# A nanobody against a salmonid pyrin domain

A tyrosine at the start of a helix marks one end of this binding site, with a nonpolar patch beside it and a strip of acidic side chains on a neighboring helix. The target is a pyrin domain-containing protein from Salmoninae, and the binder is a nanobody. Every structure, gain and loss described here was computed, and none was measured.

Target sequence: MIIVVFHCLDVSRSYNAWIGILRRLLATLEELVTDELKMFQWFLNQNVLEGFSSIPSSRLENADRQDTVDKMVETYGPEGAVKISLEILRKMDQNNLAENLIICP

Starting nanobody: QVQLQESGGGLEQAGDSLRLSCAASGLTDSNLFAGWFRQAPGKEREFVAYINLILGKTYYTNSVKGRFTISRDNAKNTVYLQMNSLKPEDTAVYYCARGRGGGDLSTVEGYDYWGQGTQVTVSS

This is the structural model for those sequences.
Amino acid sequence: MIIVVFHCLDVSRSYNAWIGILRRLLATLEELVTDELKMFQWFLNQNVLEGFSSIPSSRLENADRQDTVDKMVETYGPEGAVKISLEILRKMDQNNLAENLIICP
Amino acid sequence: QVQLQESGGGLEQAGDSLRLSCAASGLTDSNLFAGWFRQAPGKEREFVAYINLILGKTYYTNSVKGRFTISRDNAKNTVYLQMNSLKPEDTAVYYCARGRGGGDLSTVEGYDYWGQGTQVTVSS
Repeated sequence: MIIVVFHCLDVSRSYNAWIGILRRLLATLEELVTDELKMFQWFLNQNVLEGFSSIPSSRLENADRQDTVDKMVETYGPEGAVKISLEILRKMDQNNLAENLIICP
Repeated sequence: QVQLQESGGGLEQAGDSLRLSCAASGLTDSNLFAGWFRQAPGKEREFVAYINLILGKTYYTNSVKGRFTISRDNAKNTVYLQMNSLKPEDTAVYYCARGRGGGDLSTVEGYDYWGQGTQVTVSS
């Protein structure tokens, strides 16, 4: 699953490819209702995600969905932001959203 | 390779307005964020504003909120800084920057490419 998303990025490592990926990541977070977004942000703050440092609560305070995408890209880079989002969505049993994020356009 | 050129600097009086431009040549994945920084004489380069070039959200240091506006024209590969209600404390060389993330975008270390700078001088 992650391989499919990474393969699309590998084929076209251009600015235009990243436009699509970041917009899809935002659209995915926009499908989360308020309590789900808070749970997503809680996972970002936790030091339990293998291979990813946590984002301190102060950096996510009052963060909306765009802020959350920006903080993930700032912390993990654009590739890391996608990878950690998939991990969190699966931990939240949001498997449809995780699948939609990994599908090439 | 990305190359950045600032323009629009000059001498202004307090209360005046000025618009800086930063034209980019070339596009890479380092063109995900654009930032403006400034450096006053004897001080370190400090953060002014940044914008997510894809999603559009803007971020500002507190001393410029409400007075400065960062914006973009992606068709022209150009980022702007509209500076209103200028104060003598805004006197500095202004630098534009581009980055891809993976670092704190309110710091110089968050950016991969830099312009040469344009002088803004605000007299009282």

Nanobody residues are numbered sequentially, without an antibody scheme. Each variant was built from, and compared with, the best design up to that point, called the parent. Substitutions always refer to the binder.

## The edges of CDR1 and CDR3

The first variant was Leu27Met/Asp104Pro. Leu27, in CDR1, lay against the target's Tyr15, while Asp104, in CDR3, sat near the like-charged target Glu74. The variant was predicted to bind better and became the parent. Met27 kept the Tyr15 contact, and Pro104 only grazed Glu74. Binder Tyr50 lost its hydrogen bond to Glu74, but Lys57 gained a backbone one with target Gln66. Relief of charge repulsion or a stiffer loop may have helped, though neither substitution was tested alone.

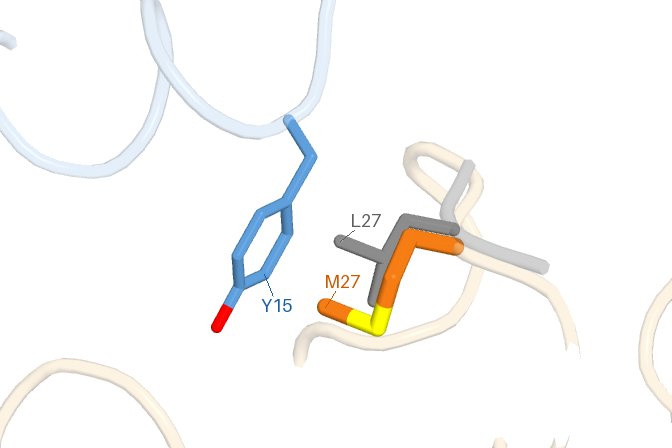
Leu27Met beside Tyr15, with the old side chain gray, the new one orange and target residues blue. Here and below, any dashes link polar atoms that lie close in one sampled model; the discussion ignores those that don't recur across predictions.

Leu32Phe/Pro104Asp enlarged a leucine resting on target Trp18 and Pro78 and restored the aspartate near Glu74. The predicted hold on the target was much weaker, and no reliable binding pose emerged. The ring may have crowded its niche while the acid renewed the repulsion.

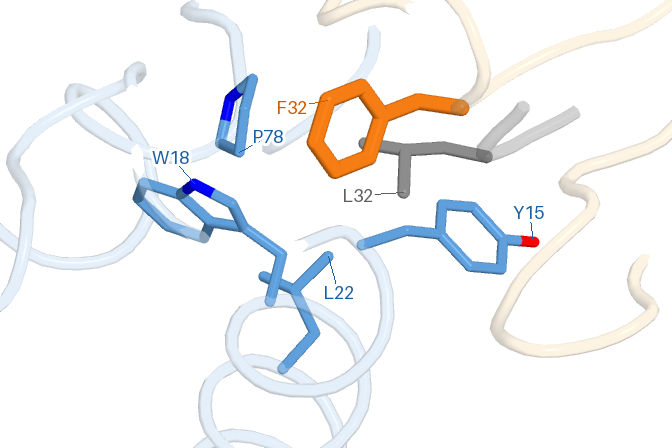
Leu32Phe with target Tyr15, Trp18, Leu22 and Pro78.

## CDR3 along Glu74 and Glu79

In Arg100Lys/Gly101Ser, the arginine had lain on target Pro78 and formed a salt bridge with Glu79, while the glycine skimmed Val73, Glu74 and Gly77. The pair strongly disfavored predicted binding and left the pose uncertain. Lysine kept the charge, so arginine's reach or glycine's flexibility may have mattered.

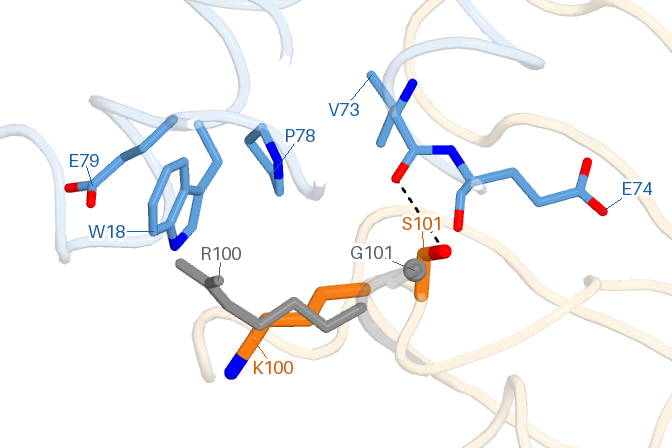
Arg100Lys/Gly101Ser near target Val73, Glu74, Pro78 and Glu79.

Arg100Gly/Leu105Pro removed that same arginine and replaced a leucine that packed on target Glu74 and hydrogen-bonded to it through the backbone. Computed affinity came out far behind the parent's, with no dependable pose. Glycine cannot form a salt bridge and proline has no backbone NH to donate, so both anchors were probably compromised.

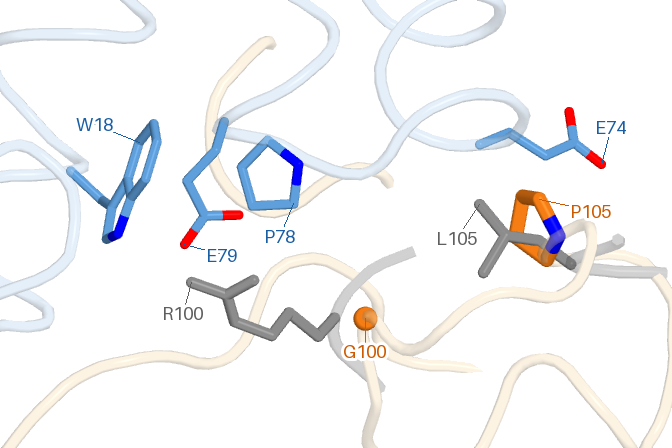
Arg100Gly/Leu105Pro laid onto the parent's pose, with target Glu74, Pro78 and Glu79.

Pro104Ser/Leu105Ile changed the adjacent residues facing target Glu74, the proline touching lightly and the leucine closely. The prediction was sharply reduced binding, without a settled pose. Losing proline's rigidity while adding a branch near the backbone may have reshaped the loop.

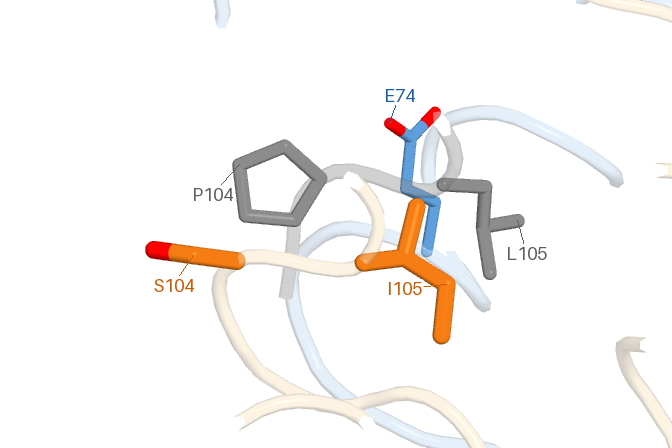
Pro104Ser/Leu105Ile beside target Glu74.

## CDR2 and CDR3 across the acidic helix

Asn52Glu/Pro104Tyr altered a CDR2 asparagine that hydrogen-bonded to and packed on target Asp70, along with the proline by Glu74. The expected result was a large loss of binding, and the binder could not be placed reliably. Glutamate facing Asp70 would plausibly be repelled, although the tyrosine may have contributed.

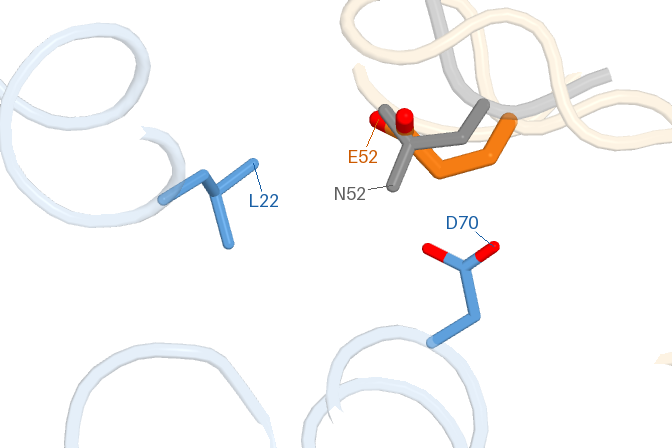
Asn52Glu with target Leu22 and Asp70.

Lys57Leu/Gly101Asp replaced a lysine that formed salt bridges with target Asp64 and Asp67 and contacted Gln66, plus the glycine skimming Glu74. Versus the parent, it was predicted to bind far worse, with no trustworthy pose. Removing a positive charge and adding a negative one probably both ill suited this acidic surface.

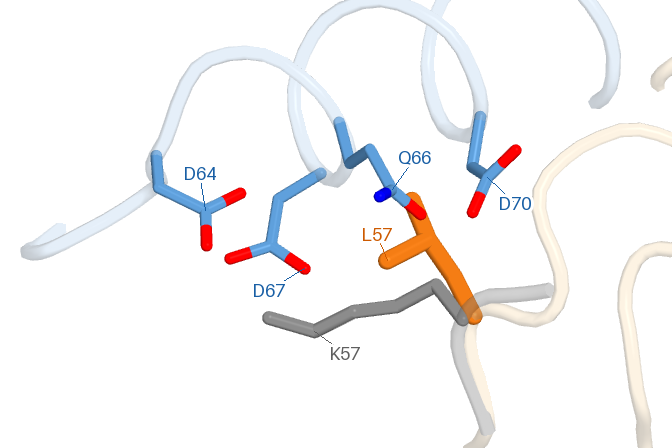
Lys57Leu laid onto the parent's pose, near target Asp64, Gln66, Asp67 and Asp70.

In Leu55Val/Gly103His, the leucine had nestled among target Leu22, Arg23, Leu26 and Val69, and the glycine had shared a backbone hydrogen bond with Glu74. The modelled grip was much weaker and the pose unresolved. Valine may have fallen short of the patch, and histidine may have obstructed the close backbone approach.

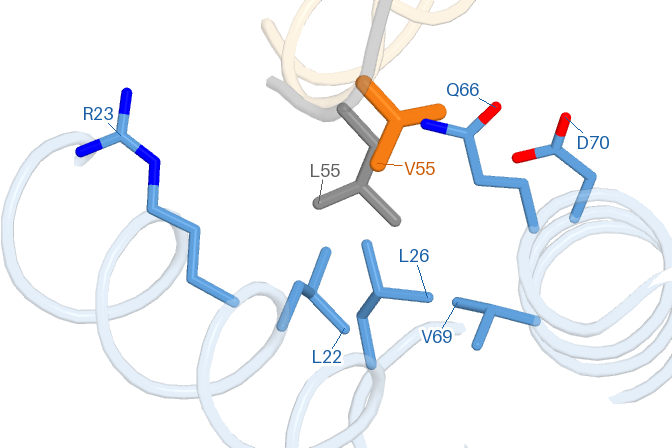
Leu55Val among target Leu22, Arg23, Leu26 and Val69.

## The Tyr15 and Trp18 patch and its surroundings

Thr28Asn/Leu32Ile changed a threonine that brushed target Tyr15 and the leucine on Trp18 and Pro78. The pair favored predicted binding, and this variant became the parent. Ile32 kept those contacts and also reached Leu22, while Asn28 lightly touched Arg13, Ser14 and Tyr15. Binder Asp29 gained packing and a backbone hydrogen bond with target Arg13, and binder Ile54 gained contact with Trp18. CDR1 seems to have settled more snugly, though the credit cannot be divided.

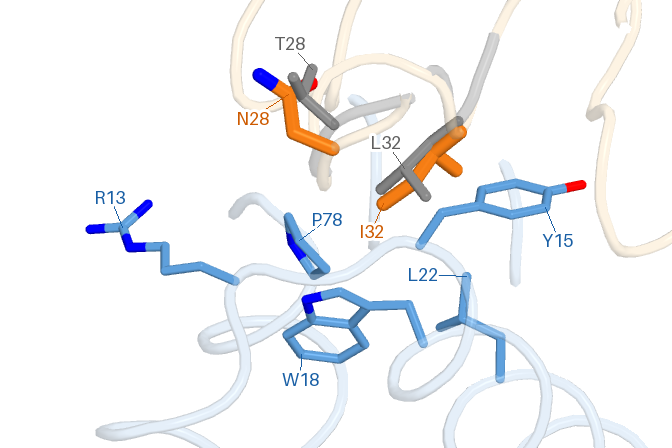
Thr28Asn/Leu32Ile with target Arg13, Tyr15, Trp18, Leu22 and Pro78.

Asp29His/Ile54Met came next. Asp29 also formed a salt bridge with target Arg13, though it lay near the like-charged Glu79, and Ile54 packed on Tyr15, Trp18, Ile19 and Leu22. Predicted affinity fell far behind, and no convincing pose was found. Histidine gave up the negative charge, and flexible methionine may have fitted less well than isoleucine.

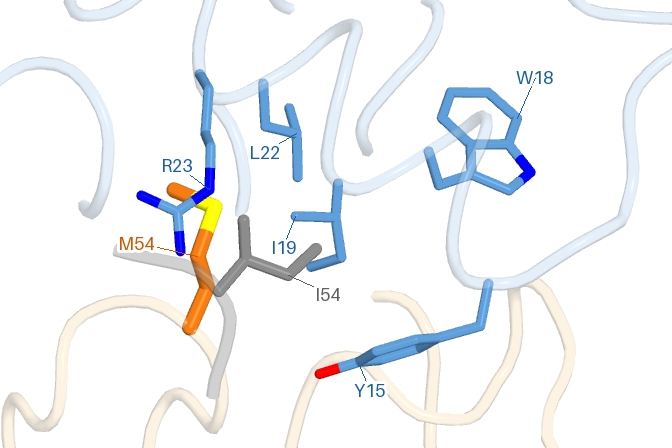
Ile54Met among target Tyr15, Trp18, Ile19 and Leu22.

Phe33Tyr/Leu105Ser put hydroxyl groups at two nonpolar positions, one packed on target Val73 and the other on Glu74. The computed verdict was greatly reduced binding. Yet Tyr33 gained hydrogen bonds to Asp70 and the backbone of Glu74, and Ser105 retained the leucine's contacts. Binder Ile32 lost its packing on Leu22, and Asn52 its packing on Asp70. The contacts do not readily explain so large a drop, though burying polar groups can cost more than their hydrogen bonds repay.

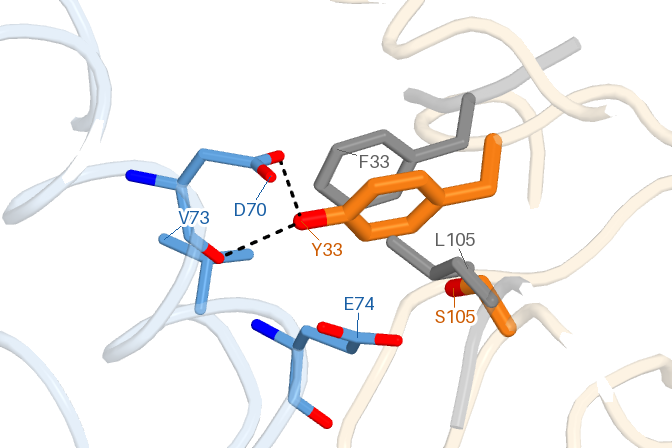
Phe33Tyr/Leu105Ser with target Asp70, Val73 and Glu74.

Ile32Gly/Ile54Val shortened both isoleucines that met target Trp18 and Leu22. A large loss of binding was predicted. Gly32 made no lasting contact, and Val54 kept Ile19 and Leu22 but lost Tyr15 and Trp18. Binder Asn31 and Arg100 picked up contact with Trp18, while Asp29 lost its backbone bond to Arg13. The nonpolar patch was probably left underfilled.

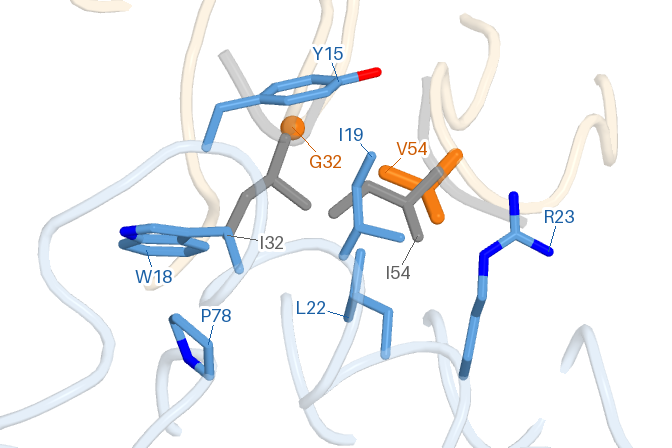
Ile32Gly/Ile54Val with target Tyr15, Trp18, Ile19, Leu22 and Pro78.

## The flanks of the site, from Glu74 to Arg13

In Tyr50Phe/Gly102Arg, the tyrosine had only grazed target Lys71 and Glu74, whereas the glycine made backbone hydrogen bonds with Val73 and Glu74. The variant was predicted to bind far worse than the parent and had no credible pose. Arginine's charge would seem to suit the area, but its bulk may have prevented the backbones from meeting.

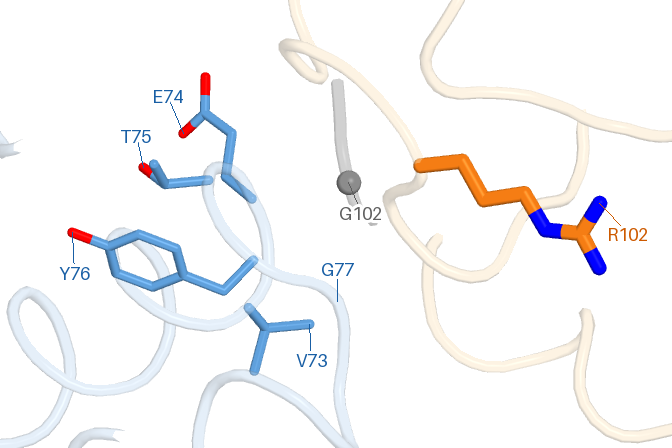
Gly102Arg beside target Val73, Glu74, Thr75, Tyr76 and Gly77.

Asp29Glu/Ile54Lys lengthened the acid paired with target Arg13 and put a charge where isoleucine lay on Tyr15, Trp18, Ile19 and Leu22. The computed hold was much weaker, with the pose in doubt. Lysine in a nonpolar patch is the likelier culprit, but the longer acid was not tested separately.

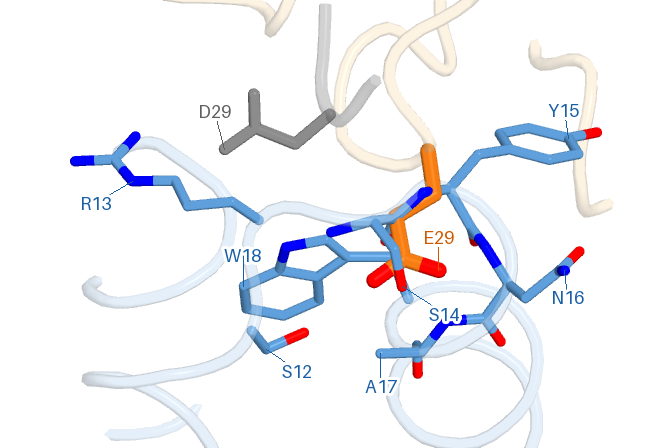
Asp29Glu laid onto the parent's pose, near target Arg13, Ser14 and Tyr15.

Met27Tyr/Pro104Ser replaced the methionine on target Tyr15 and the proline by Glu74. The pair strongly disfavored binding in the prediction. Tyr27 left Tyr15 and merely brushed Arg13, Ser104 had no stable contact, and binder Asp29 lost its packing and backbone bond with Arg13. Binder Tyr50 regained its hydrogen bond to Glu74, but this apparently could not offset the disturbance to CDR1.

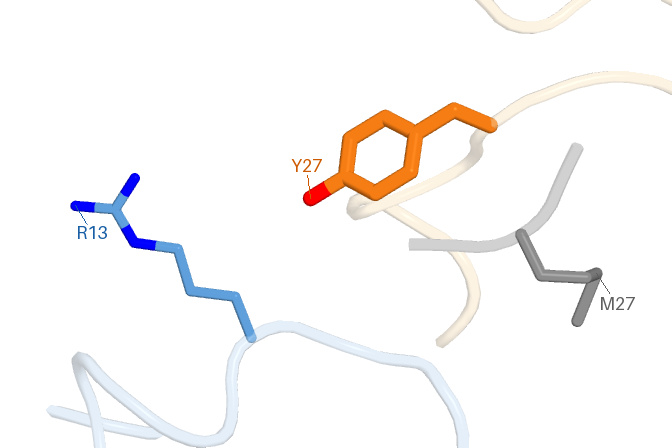
Met27Tyr near target Arg13, with the parent laid onto the variant's pose.

## Loop backbones against the two helices

Leu53Tyr/Gly56Trp brought aromatic rings into CDR2, where Leu53 made a backbone hydrogen bond to target Tyr15 and Gly56 lay just within reach of Gln66. Expected affinity came out far behind, and the pose was undetermined. The added bulk may have distorted the turn carrying binder Ile54 and Leu55.

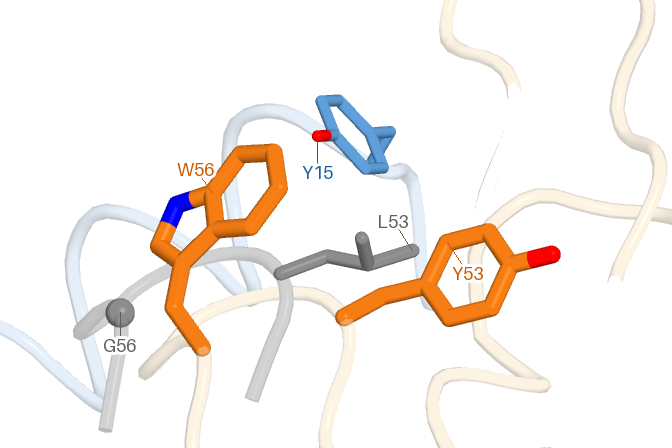
Leu53Tyr/Gly56Trp with target Tyr15.

Tyr59Asn/Gly102Ile changed a tyrosine hydrogen-bonded to target Asp67 and Asp70 and the glycine bonded to the backbone of Val73 and Glu74. The prediction called for far poorer binding. Asn59 hardly reached Asp67, and Ile102 lost the backbone bonds, only skimming Trp18, Glu74 and Gly77. Binder Asp29 also lost its backbone bond to Arg13. Asparagine was probably too short and isoleucine too bulky.

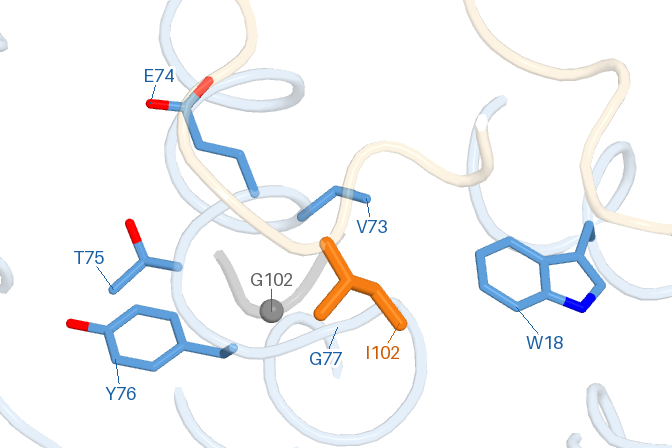
Gly102Ile near target Trp18, Val73, Glu74 and Gly77.

Pro104Asn/Ser106Asn replaced two CDR3 residues that only brushed target Glu74. Adopting it was predicted to cost a great deal of binding. Neither asparagine held a contact, and although binder Tyr50 again bonded to Glu74, Asp29 loosened from Arg13 and Ile32 left Leu22. Such distant effects suggest that the shape of CDR3 influenced how the whole binder sat.

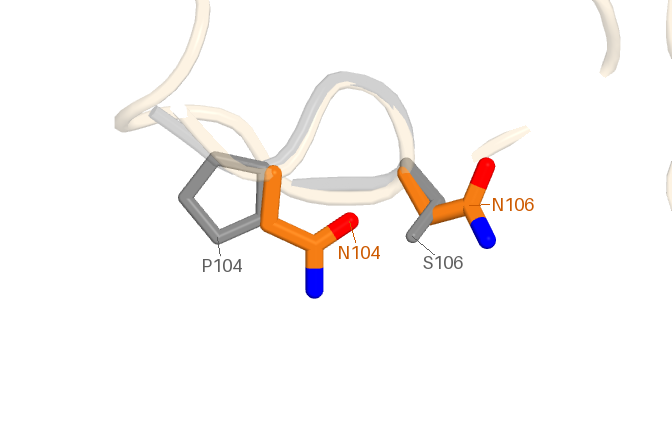
Pro104Asn/Ser106Asn, with the parent laid onto the variant's pose and no target residue close enough to draw.

## What the target wants

The best design carried Leu27Met/Thr28Asn/Leu32Ile/Asp104Pro. It was predicted to bind far better than the starting nanobody, with a confidently modelled interface.

Best design: QVQLQESGGGLEQAGDSLRLSCAASGMNDSNIFAGWFRQAPGKEREFVAYINLILGKTYYTNSVKGRFTISRDNAKNTVYLQMNSLKPEDTAVYYCARGRGGGPLSTVEGYDYWGQGTQVTVSS

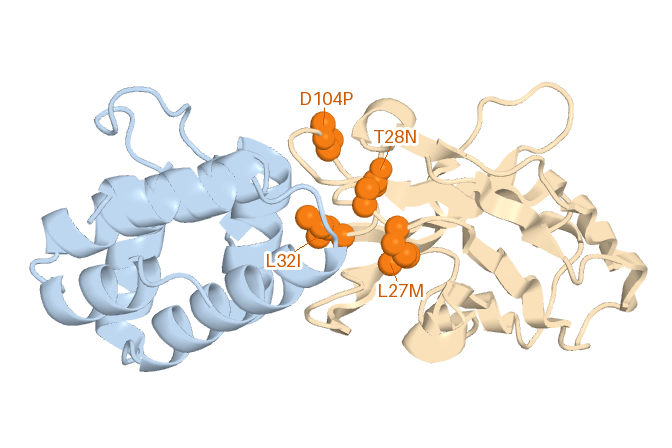
The whole complex, with the target pale blue, the binder pale orange and side chains that differ from the start as orange spheres.

Because substitutions came in pairs, preferences at single positions remain inferences. On the target's nonpolar face, the predictions favor aliphatic binder side chains of well-matched size: Met27 on Tyr15, Ile32 and Ile54 around Trp18 and Leu22, and Leu55 against Leu26 and Val69. Binder Phe33 covers target Val73, and Asp29 pairs with target Arg13.

Along the acidic side, they favor positive charges and hydrogen-bond donors from the binder: Lys57 for Asp64 and Asp67, Asn52 and Tyr59 for Asp70, and Arg100 for Glu79. CDR3 meets target Val73 and Glu74 largely through its backbone, which appears to call for glycines at 102 and 103, followed by Pro104 and Leu105. Every variant that gave up that proline fared much worse, though each carried another substitution.

The predictions argue against adding acids opposite the acidic helix, charging or underfilling the nonpolar patch, and putting bulk on the loop glycines. They also caution that an extra hydrogen bond need not improve a design.